A minibinder against a blue copper protein

The surface covered by the binder is a patch of loops, bordered by helical segments and a short piece of strand, with both nonpolar and charged side chains. It belongs to a blue (type 1) copper domain-containing protein from Pseudomonadota, and the sequence here may be one domain of that protein. The binder has 64 residues and two helices. Every structure and binding effect described here is a computed prediction, not a measurement.

Target sequence: MKTIKSLLLVLGLSPMLVWAAGSMEGHASPASASKSAAGQPGKPAKVSRTVNVTMSDTMRFAPDSIQVKRGETVRFVVRNVGKVEHEMVIGTAAELKEHAQMMRSMPDAKHPTPNQITLAPGKQGTLVWQFDGPGTVEFACLVPGHFEAGMVGKVAVK

Starting binder: QDFFYYYNDDNRLIIFLRIIIYLLLNNGNKKYGGGGDDDDRYIRKWIRRTIRDFLIFLKEQLKA

Structure prediction before any mutation:
């Protein structure tokens, strides 16, 4: 029974102020060519399969682990089955972490981006993405609190 | 590989609560010459939304 000591230690540290120092990903024009690490927007005509993803108020995606082939274009049919807003944002771990920090200080202004879909309770939508890989790509809900509660999934690109 | 997806359900509640406390503590330190009341209302709306989401999350965890 060591839960009390763990709680106090977590409060005493502020390592969260040390965000990834270097690489500011998400640079606009020139960074578009370098964002290929997570892949790129997919063309609907090139879709090789459809994956159904649900988002729930347990702060989880189902499934939260997906395997794809290098070069594969996937249509994600995403449904919010909860009572709060959720989103699915595709990116590298570093990109998602930085974006989550921005959300805490500058909440989303609803910029439609091809790597993201935001859904009100009970709504459904599609997100089409091409995984250039190989490697691991992540997806997350970046609504403040949801990402930190572990609302993250992984795509293994093989 | 990383920090946020390795916590179990008990830690997820504590970490979510820390985000709320962080937002509450930093709300009073927002000092912008422009914006004024509109910025304060926006920040308070955002904090209330985050607290609401936490309460719903807590309710889901208690169903288990």
């Amino acid at each position: 029974m060591k839960t009390i000591k763990s709680l106090l230690l977590v409060l005493g540290l502020s390592p969260m102020l040390v965000w990834a120092a270097g690489s500011m990903e998400g640079h606009a024009s020139p960074a578009s060519a370098s964002k290929s690490a997570a892949g790129q927007p997919g063309k609907p005509a090139k879709v090789s399969r459809t994956v159904n993803v649900t988002m729930s108020d347990t702060m989880r995606f189902a499934p939260d682990s997906i395997q794809v082939k290098r070069g594969e274009t996937v249509r994600f049919v995403v449904r919010n089955v909860g009572k709060v807003e959720h989103e699915m944002v595709i990116g590298t771990a570093a990109e998602l972490k930085e974006h989550a920090q921005m959300m805490r200080s500058m909440p989303d202004a609803k910029h439609p981006t091809p790597n993201q879909i935001t859904l009100a309770p009970g709504k459904q939508g599609t997100l089409v993405w091409q995984f250039d890989g190989p490697g691991t790509v992540e997806f997350a809900c970046l609504v403040p609190g949801h990402f930190e509660a572990g609302m993250v999934g992984k795509v293994a690109v093989k | 590989q990383d920090f946020f997806y390795y916590y179990n359900d008990d830690n997820r509640l504590i970490i979510f609560l820390r985000i709320i406390i962080y937002l509450l503590l930093n709300n009073g330190n927002k000092k912008y010459g422009g914006g004024g009341d509109d910025d304060d209302r926006y920040i308070r709306k955002w904090i209330r939304r985050t607290i609401r989401d936490f309460l719903i999350f807590l309710k889901e965890q208690l169903k288990a």

Each step makes one or more swaps in the binder and compares the result with the best design so far.

Step 1. The swap is I to F at position 19, in the first helix. The starting design cannot be placed reliably on the target, so I19 has no contacts to assign. Relative to the start, predicted binding improves, and F19 is carried forward. The new ring rests against target R104, P144, G145 and E148. A broad, flat side chain probably covers the proline and glycine better than branched isoleucine does, giving the helix an anchor.

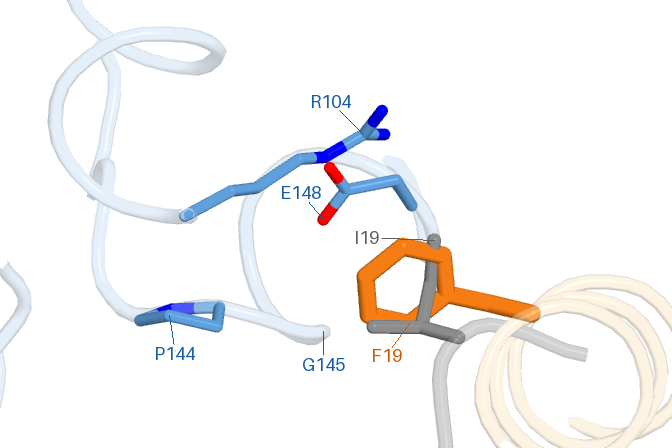
I to F at position 19 beside target R104, P144, G145 and E148, with the old side chain gray, the new one orange and target residues blue. These views use one predicted model apiece and draw its polar contacts as dashes; some don't hold up in repeat predictions, and the text doesn't count them.

Step 2. The swap is Y to F at position 42, in the second helix, where the tyrosine grazes target S105. Predicted affinity is essentially unaltered, so Y42 stays. F42 lies against target P107, and binder K63 is no longer near the similarly charged target K83. The hydroxyl seems to contribute little here.

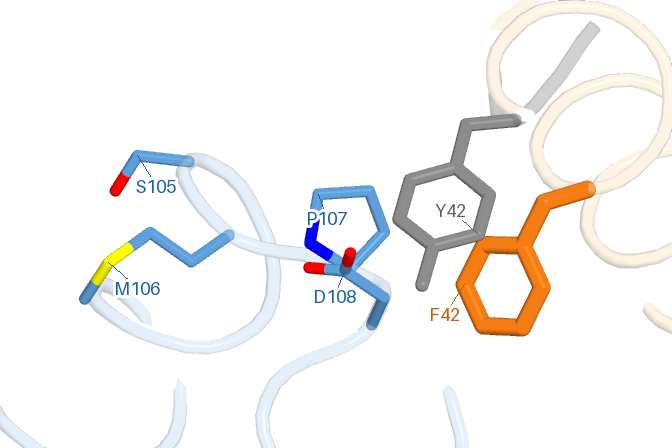
Y to F at position 42, with target S105, M106, P107 and D108.

Step 3. The swap is A to Q at position 64, the binder's last residue, where alanine makes no lasting contact with the target. Judged against the best design so far, it confers improved predicted binding and is kept. Q64 brushes target T58, and binder R12 now leans on target A149. The glutamine's own contact is too light to explain the gain well.

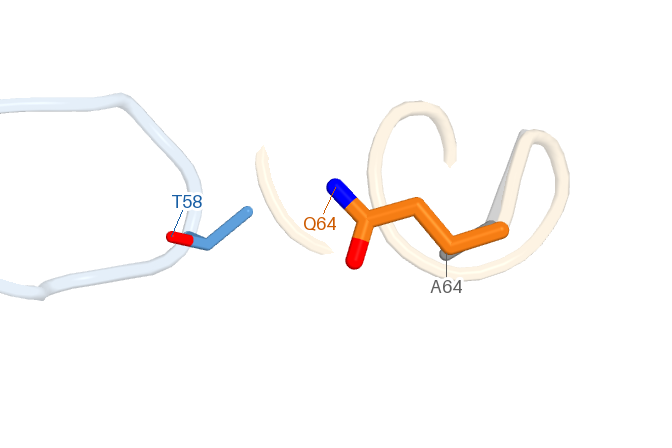
A to Q at position 64 near target T58, with the old binder superimposed on the new pose.

Step 4. Two swaps come together in the second helix, R to E at position 49 and F to Y at position 57. R49 lies against target E85 and forms a salt bridge with it, while F57 rests on target T58 and M59. With both swaps, affinity is expected to fall, and neither is kept. E49 no longer engages the target, Y57 keeps the phenylalanine's neighbors, and binder F16 loses contact with target H146. Turning a salt bridge into a pair of negative charges is a plausible cost, but the added hydroxyl may share the blame.

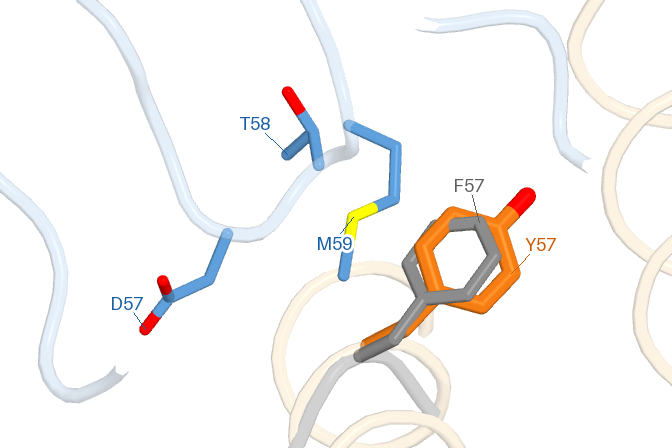
F to Y at position 57, with target D57, T58 and M59.

Step 5. The swap is F to H at position 57, again replacing the ring that rests on target T58 and M59. Relative to the best design so far, predicted binding deteriorates, so F57 stays. H57 keeps both neighbors and adds a hydrogen bond to the backbone of T58, but the binder moves on the target. Together with step 4, this suggests that the spot beside the methionine prefers a wholly nonpolar ring.

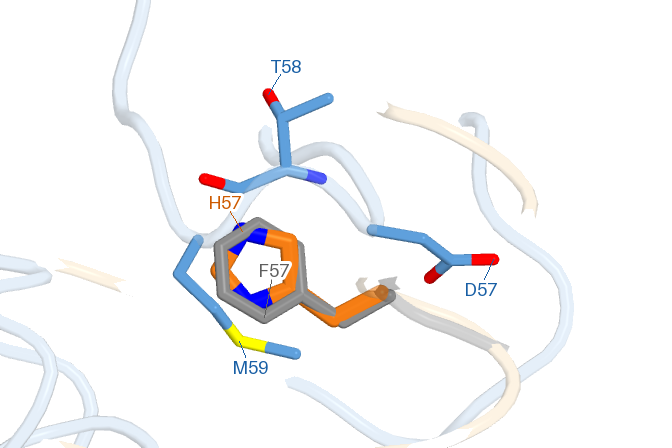
F to H at position 57, with target D57, T58 and M59.

Step 6. The swap is T to S at position 50, in the second helix, where threonine lightly meets target P144 and G145. Computed affinity is about the same, and T50 is retained. S50 grazes only P144, and the binder sits somewhat differently. The threonine's methyl group apparently carries little of the interface.

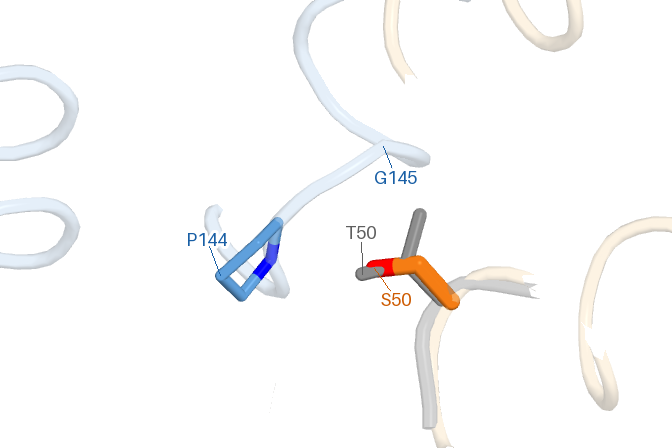
T to S at position 50, with target P144 and G145.

Step 7. The swap is D to Q at position 53, in the second helix. D53 sits against target V84 and H146 and hydrogen bonds to the histidine. Judged against the best design so far, the swap confers greatly diminished predicted binding and is dropped. The variant has no reliable placement, so its contacts cannot be read. The longer, more flexible glutamine may be unable to hold a polar group where H146 needs it.

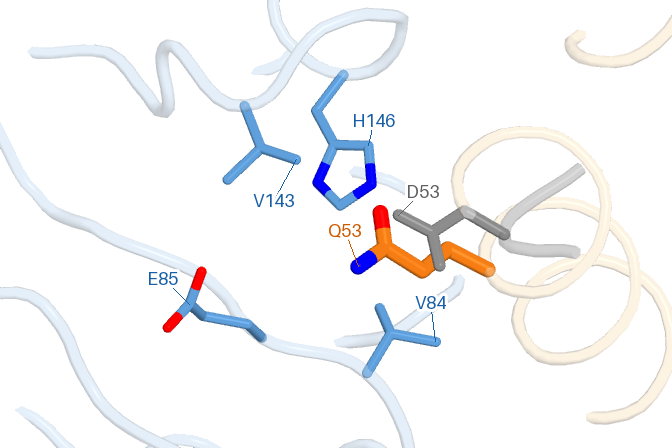
D to Q at position 53, with the variant superimposed on the earlier pose beside target V84, E85, V143 and H146.

Step 8. The swap is D to H at position 53, replacing the same partner of target V84 and H146. With histidine here, affinity is expected to hold steady, and D53 stays. H53 reproduces both the packing and the hydrogen bond to H146. A negative charge therefore seems unnecessary. Aspartate and histidine both carry their polar group closer to the backbone than glutamine does, so geometry is the likelier requirement.

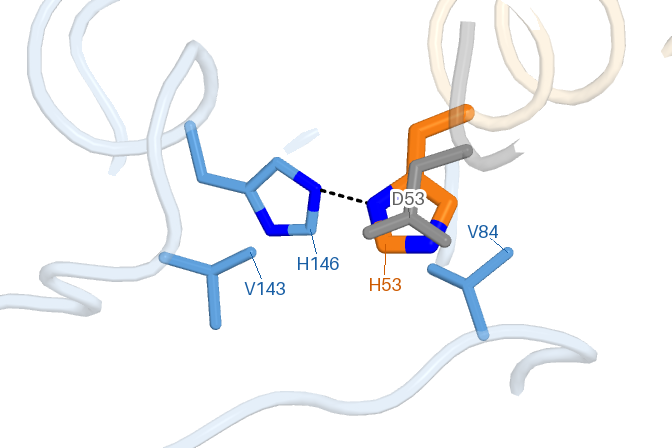
D to H at position 53, with target V84, V143 and H146.

Step 9. The swap is Y to F at position 42, now in the design carrying Q64. Here the tyrosine lies along target S105, M106 and P107 and hydrogen bonds to the backbone of M106. Predicted binding persists nearly unchanged, and Y42 remains. The binder repositions, leaving F42 against target P107 and D108. Ring contact with the proline may matter more than the lost hydrogen bond.

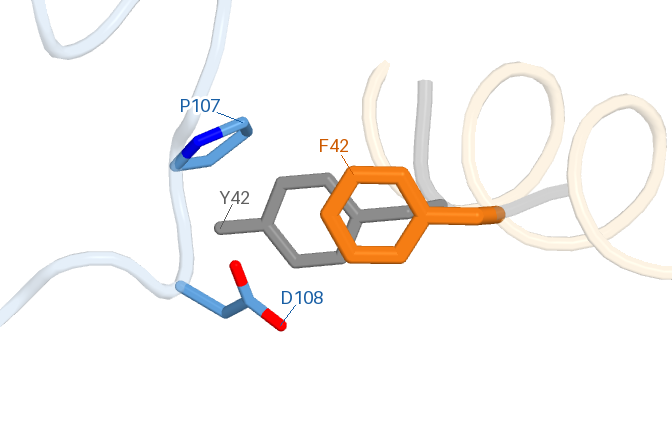
Y to F at position 42 near target P107 and D108, with the old binder superimposed on the new pose.

Step 10. The swaps are E to D at position 60, late in the second helix, and Q to E at position 64. E60 rests against target D57 although both are negative, and Q64 skims target T58. Predicted affinity is severely compromised, and both are discarded. The model cannot settle on a bound arrangement. More negative charge near target D57 could be responsible, as could the shorter side chain at position 60, and the two effects cannot be separated.

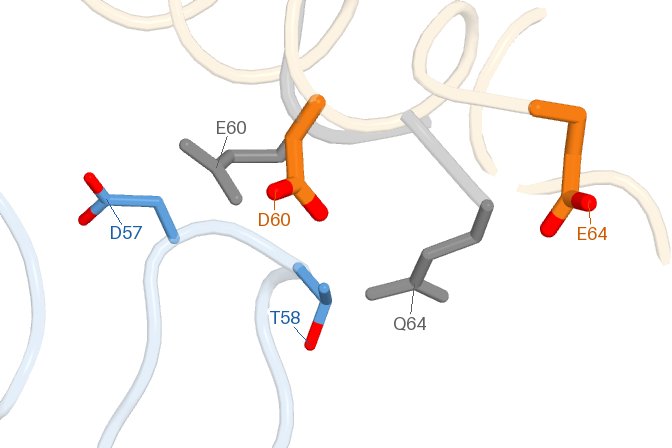
E to D at position 60 and Q to E at position 64, with target D57 and T58.

Step 11. Three swaps fall in the first helix: Y to R at position 5, N to D at position 8 and I to R at position 15. Y5 has no lasting target contact, N8 grazes target R60, and I15 grazes target E148 and A149. Judged against the best design so far, the set confers improved predicted binding, and all three are carried forward. R15 lies along E148 and A149 and hydrogen bonds to the E148 backbone, while binder R12 gives up its packing and backbone hydrogen bond at A149. R5 remains unengaged, and D8 still only brushes R60. Arginine's reach and an acid near R60 are both plausible benefits, but no single swap can be credited.

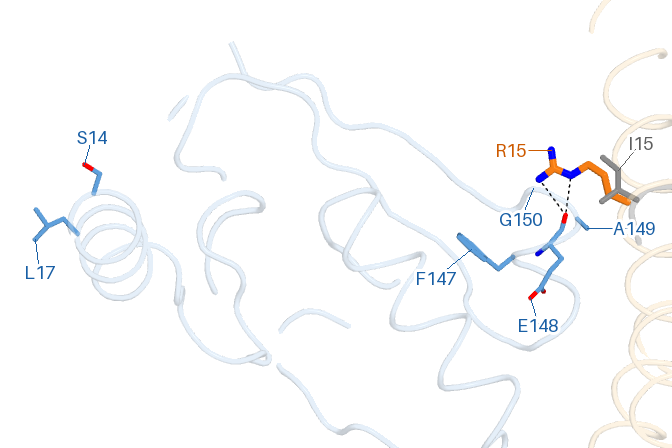
I to R at position 15, with nearby target residues including F147, E148, A149 and G150.

Step 12. The swaps are K to E at position 59 and Q to T at position 61, both in the second helix. K59 is near another positive charge, target K83, and Q61 just reaches target T58. With this pair, affinity is expected to hold steady, so neither is adopted. E59 grazes K83, binder E60 forms a salt bridge with it, and T61 falls out of contact. However, binder K63 now approaches K83, and binder R15 no longer lies against target E148. These gains and losses may cancel.

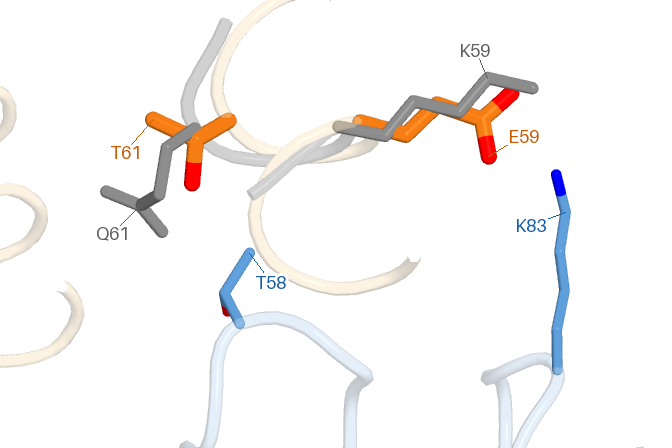
K to E at position 59 and Q to T at position 61, with target T58 and K83.

Step 13. The swaps are R to Y at position 15, F to L at position 19 and T to D at position 50. R15 lies against target E148 and A149 and bonds to the E148 backbone, F19 covers target R104, P144, G145 and E148, and T50 grazes P144 and G145. Relative to the best design so far, predicted binding deteriorates sharply, and all three are dropped. No dependable complex emerges. Losing the ring at position 19 is a likely cause given step 1, though losing the arginine or putting a charge beside P144 could also hurt.

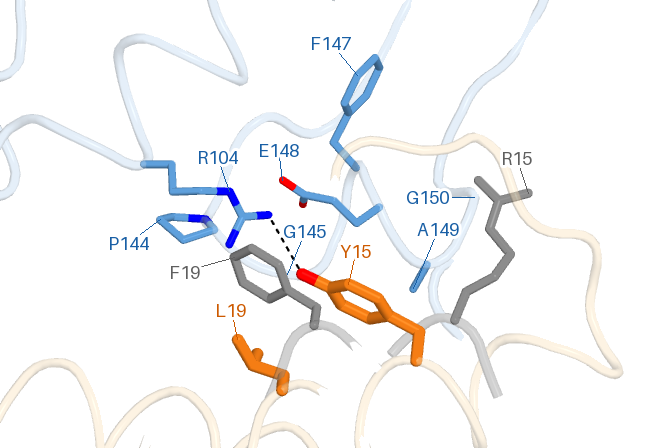
R to Y at position 15 and F to L at position 19, with target residues including R104, P144, G145, E148 and A149.

Step 14. The swap is D to K at position 38, a second-helix residue with no lasting target contact. Computed affinity is essentially unaltered, and D38 stays. K38 does not engage the target either, so the charge reversal is probably too distant to matter.

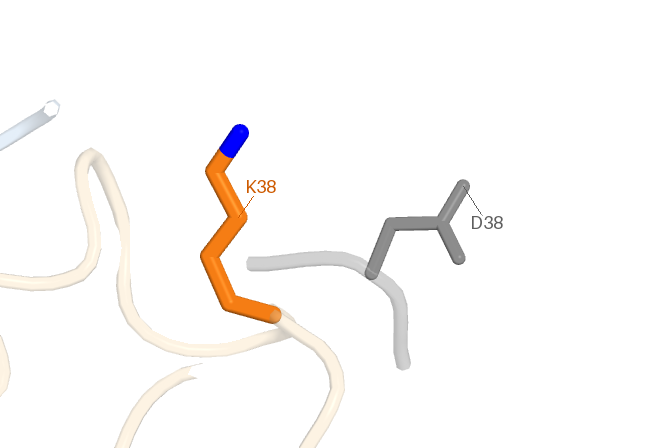
D to K at position 38, with the old binder superimposed on the new pose and no target residue close enough to draw.

Step 15. The swaps are W to L at position 46 and Q to V at position 61, both in the second helix. W46 rests on target R104, P107 and P144, and Q61 brushes target T58. Judged against the best design so far, the pair confers improved predicted binding, and both are kept. L46 retains R104 and P144, while V61 is out of contact. Binder Y42 gains a hydrogen bond to the backbone of target M103 and rests on S105. On the other hand, binder R5 approaches the positive target R60, and the packing of binder R15 on E148 and binder E60 on D57 is lost. The smaller leucine may let Y42 settle closer, but its effect is not separated from that of V61.

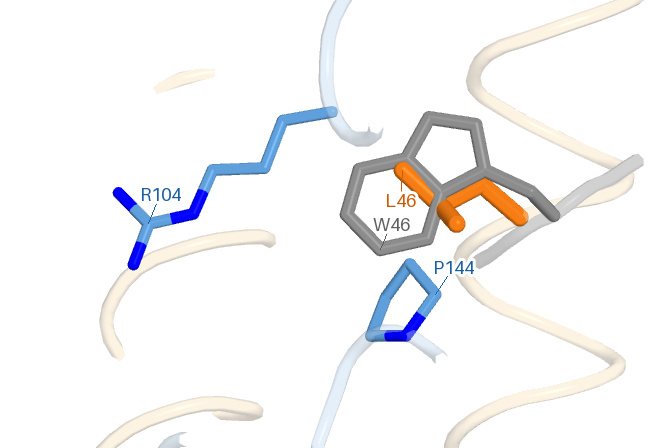
W to L at position 46 beside target R104 and P144, with the old binder superimposed on the new pose.

Step 16. The swap is Y to F at position 42, this time next to L46. The tyrosine bonds to the backbone of target M103 and lies against S105 and P107. Without its hydroxyl, affinity is expected to hold steady, and Y42 is retained. F42 rests on target R104, S105 and P107. The hydrogen bond to M103 therefore seems dispensable and is unlikely to explain the gain in step 15 by itself.

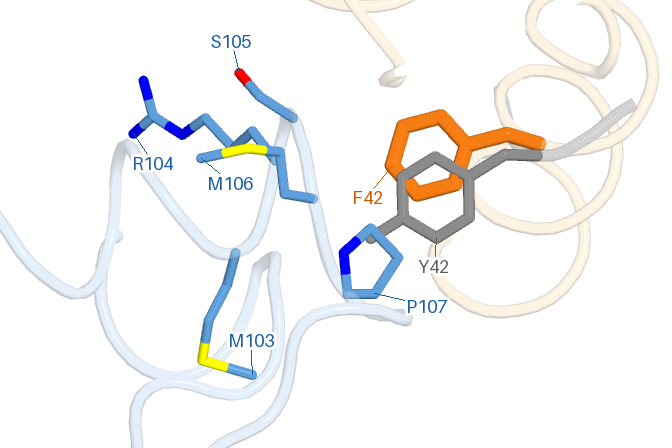
Y to F at position 42, with target M103 through P107.

Step 17. The swaps are D to N at position 9, in the first helix, and Y to F at position 42. D9 forms a salt bridge with target R60, and Y42 contacts target M103, S105 and P107 as before. Predicted binding persists at about the same level, so neither is adopted. N9 hydrogen bonds to R60, F42 lies on R104 and P107, and binder L46 loses contact with R104. Each new residue seems to preserve enough of the old one's role.

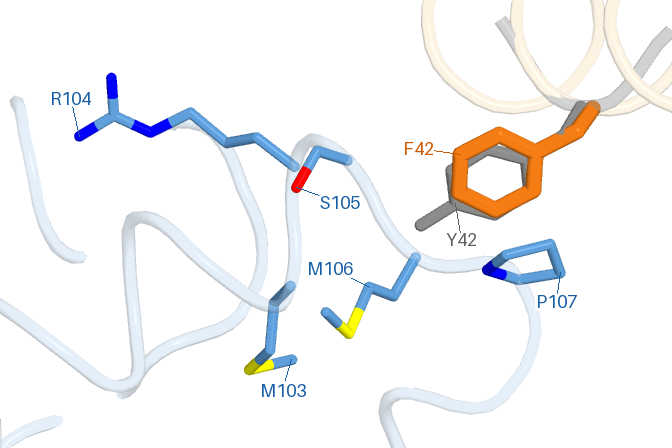
Y to F at position 42, with target M103, R104, S105, M106 and P107.

Step 18. The swap is D to N at position 9 alone, replacing the salt-bridge partner of target R60. Predicted affinity is essentially unaltered, and D9 stays. N9 again hydrogen bonds to R60. A neutral acceptor appears sufficient, perhaps because binder D8 still supplies a negative charge nearby.

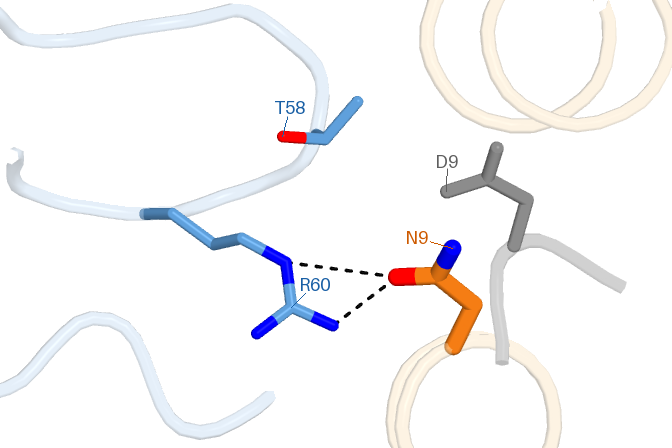
D to N at position 9, with target T58 and R60.

Step 19. The swap is Y to R at position 22, in the first helix, where tyrosine skims target R104. Judged against the best design so far, it confers no clear change in predicted binding and is not kept. R22 makes no lasting target contact, which suggests that the tyrosine's light touch adds little.

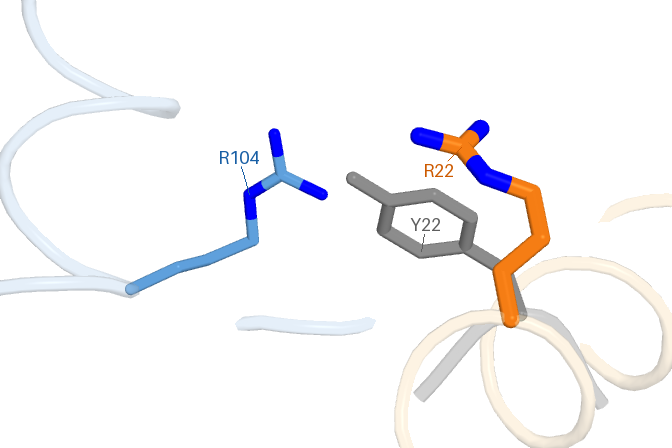
Y to R at position 22, with target R104.

The best design overall comes from step 15 and carries the new residues R5, D8, R15, F19, L46, V61 and Q64. It is predicted to bind far better than the start, with a confidently modelled interface.

Final binder: QDFFRYYDDDNRLIRFLRFIIYLLLNNGNKKYGGGGDDDDRYIRKLIRRTIRDFLIFLKEVLKQ

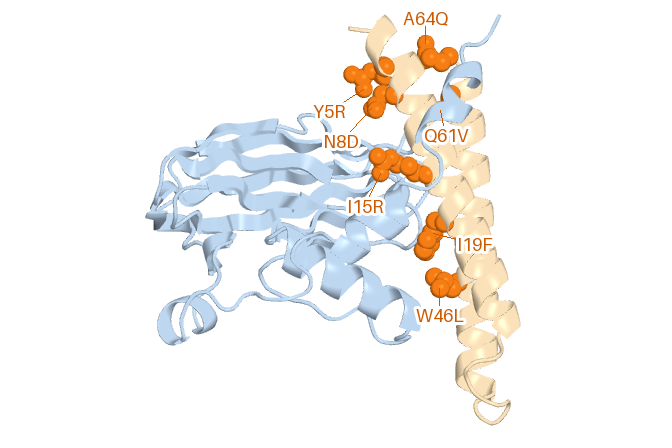
The whole final complex, with the target pale blue, the binder pale orange and side chains that differ from the start as orange spheres.

The predictions favor nonpolar coverage of the target from P144 to A149 and around M59. Binder F19 covers P144 and G145 between R104 and E148, and has the clearest support from a single swap. Binder F16, never varied, spans M59, G145, H146 and A149. Binder F57 covers T58 and M59, with I56 beside it on D57 and V84. Leucine at position 46 suits R104 and P144, at least alongside V61. Position 42 takes either tyrosine or phenylalanine against P107.

Among polar contacts, the predictions favor a short-reaching hydrogen-bond partner for target H146 at position 53, either aspartate or histidine. Target R60 forms salt bridges with binder D8 and D9 in the final model, though asparagine serves as well at position 9. Binder R12 bonds to the backbone of target M59 and G150, and binder R15 lies against A149. Glutamine is preferred to alanine at position 64, for reasons the contacts leave unclear, while the swaps tried at positions 22 and 38 make little difference.

The predictions argue against glutamine at position 53 and histidine at position 57. They also disfavor three combinations whose parts are not tested alone: E49 with Y57, D60 with E64, and Y15 with L19 and D50. Across these steps, an extra hydrogen bond or salt bridge does not by itself secure better predicted binding, and keeping the rings at positions 19 and 57 and the link to target H146 looks more important.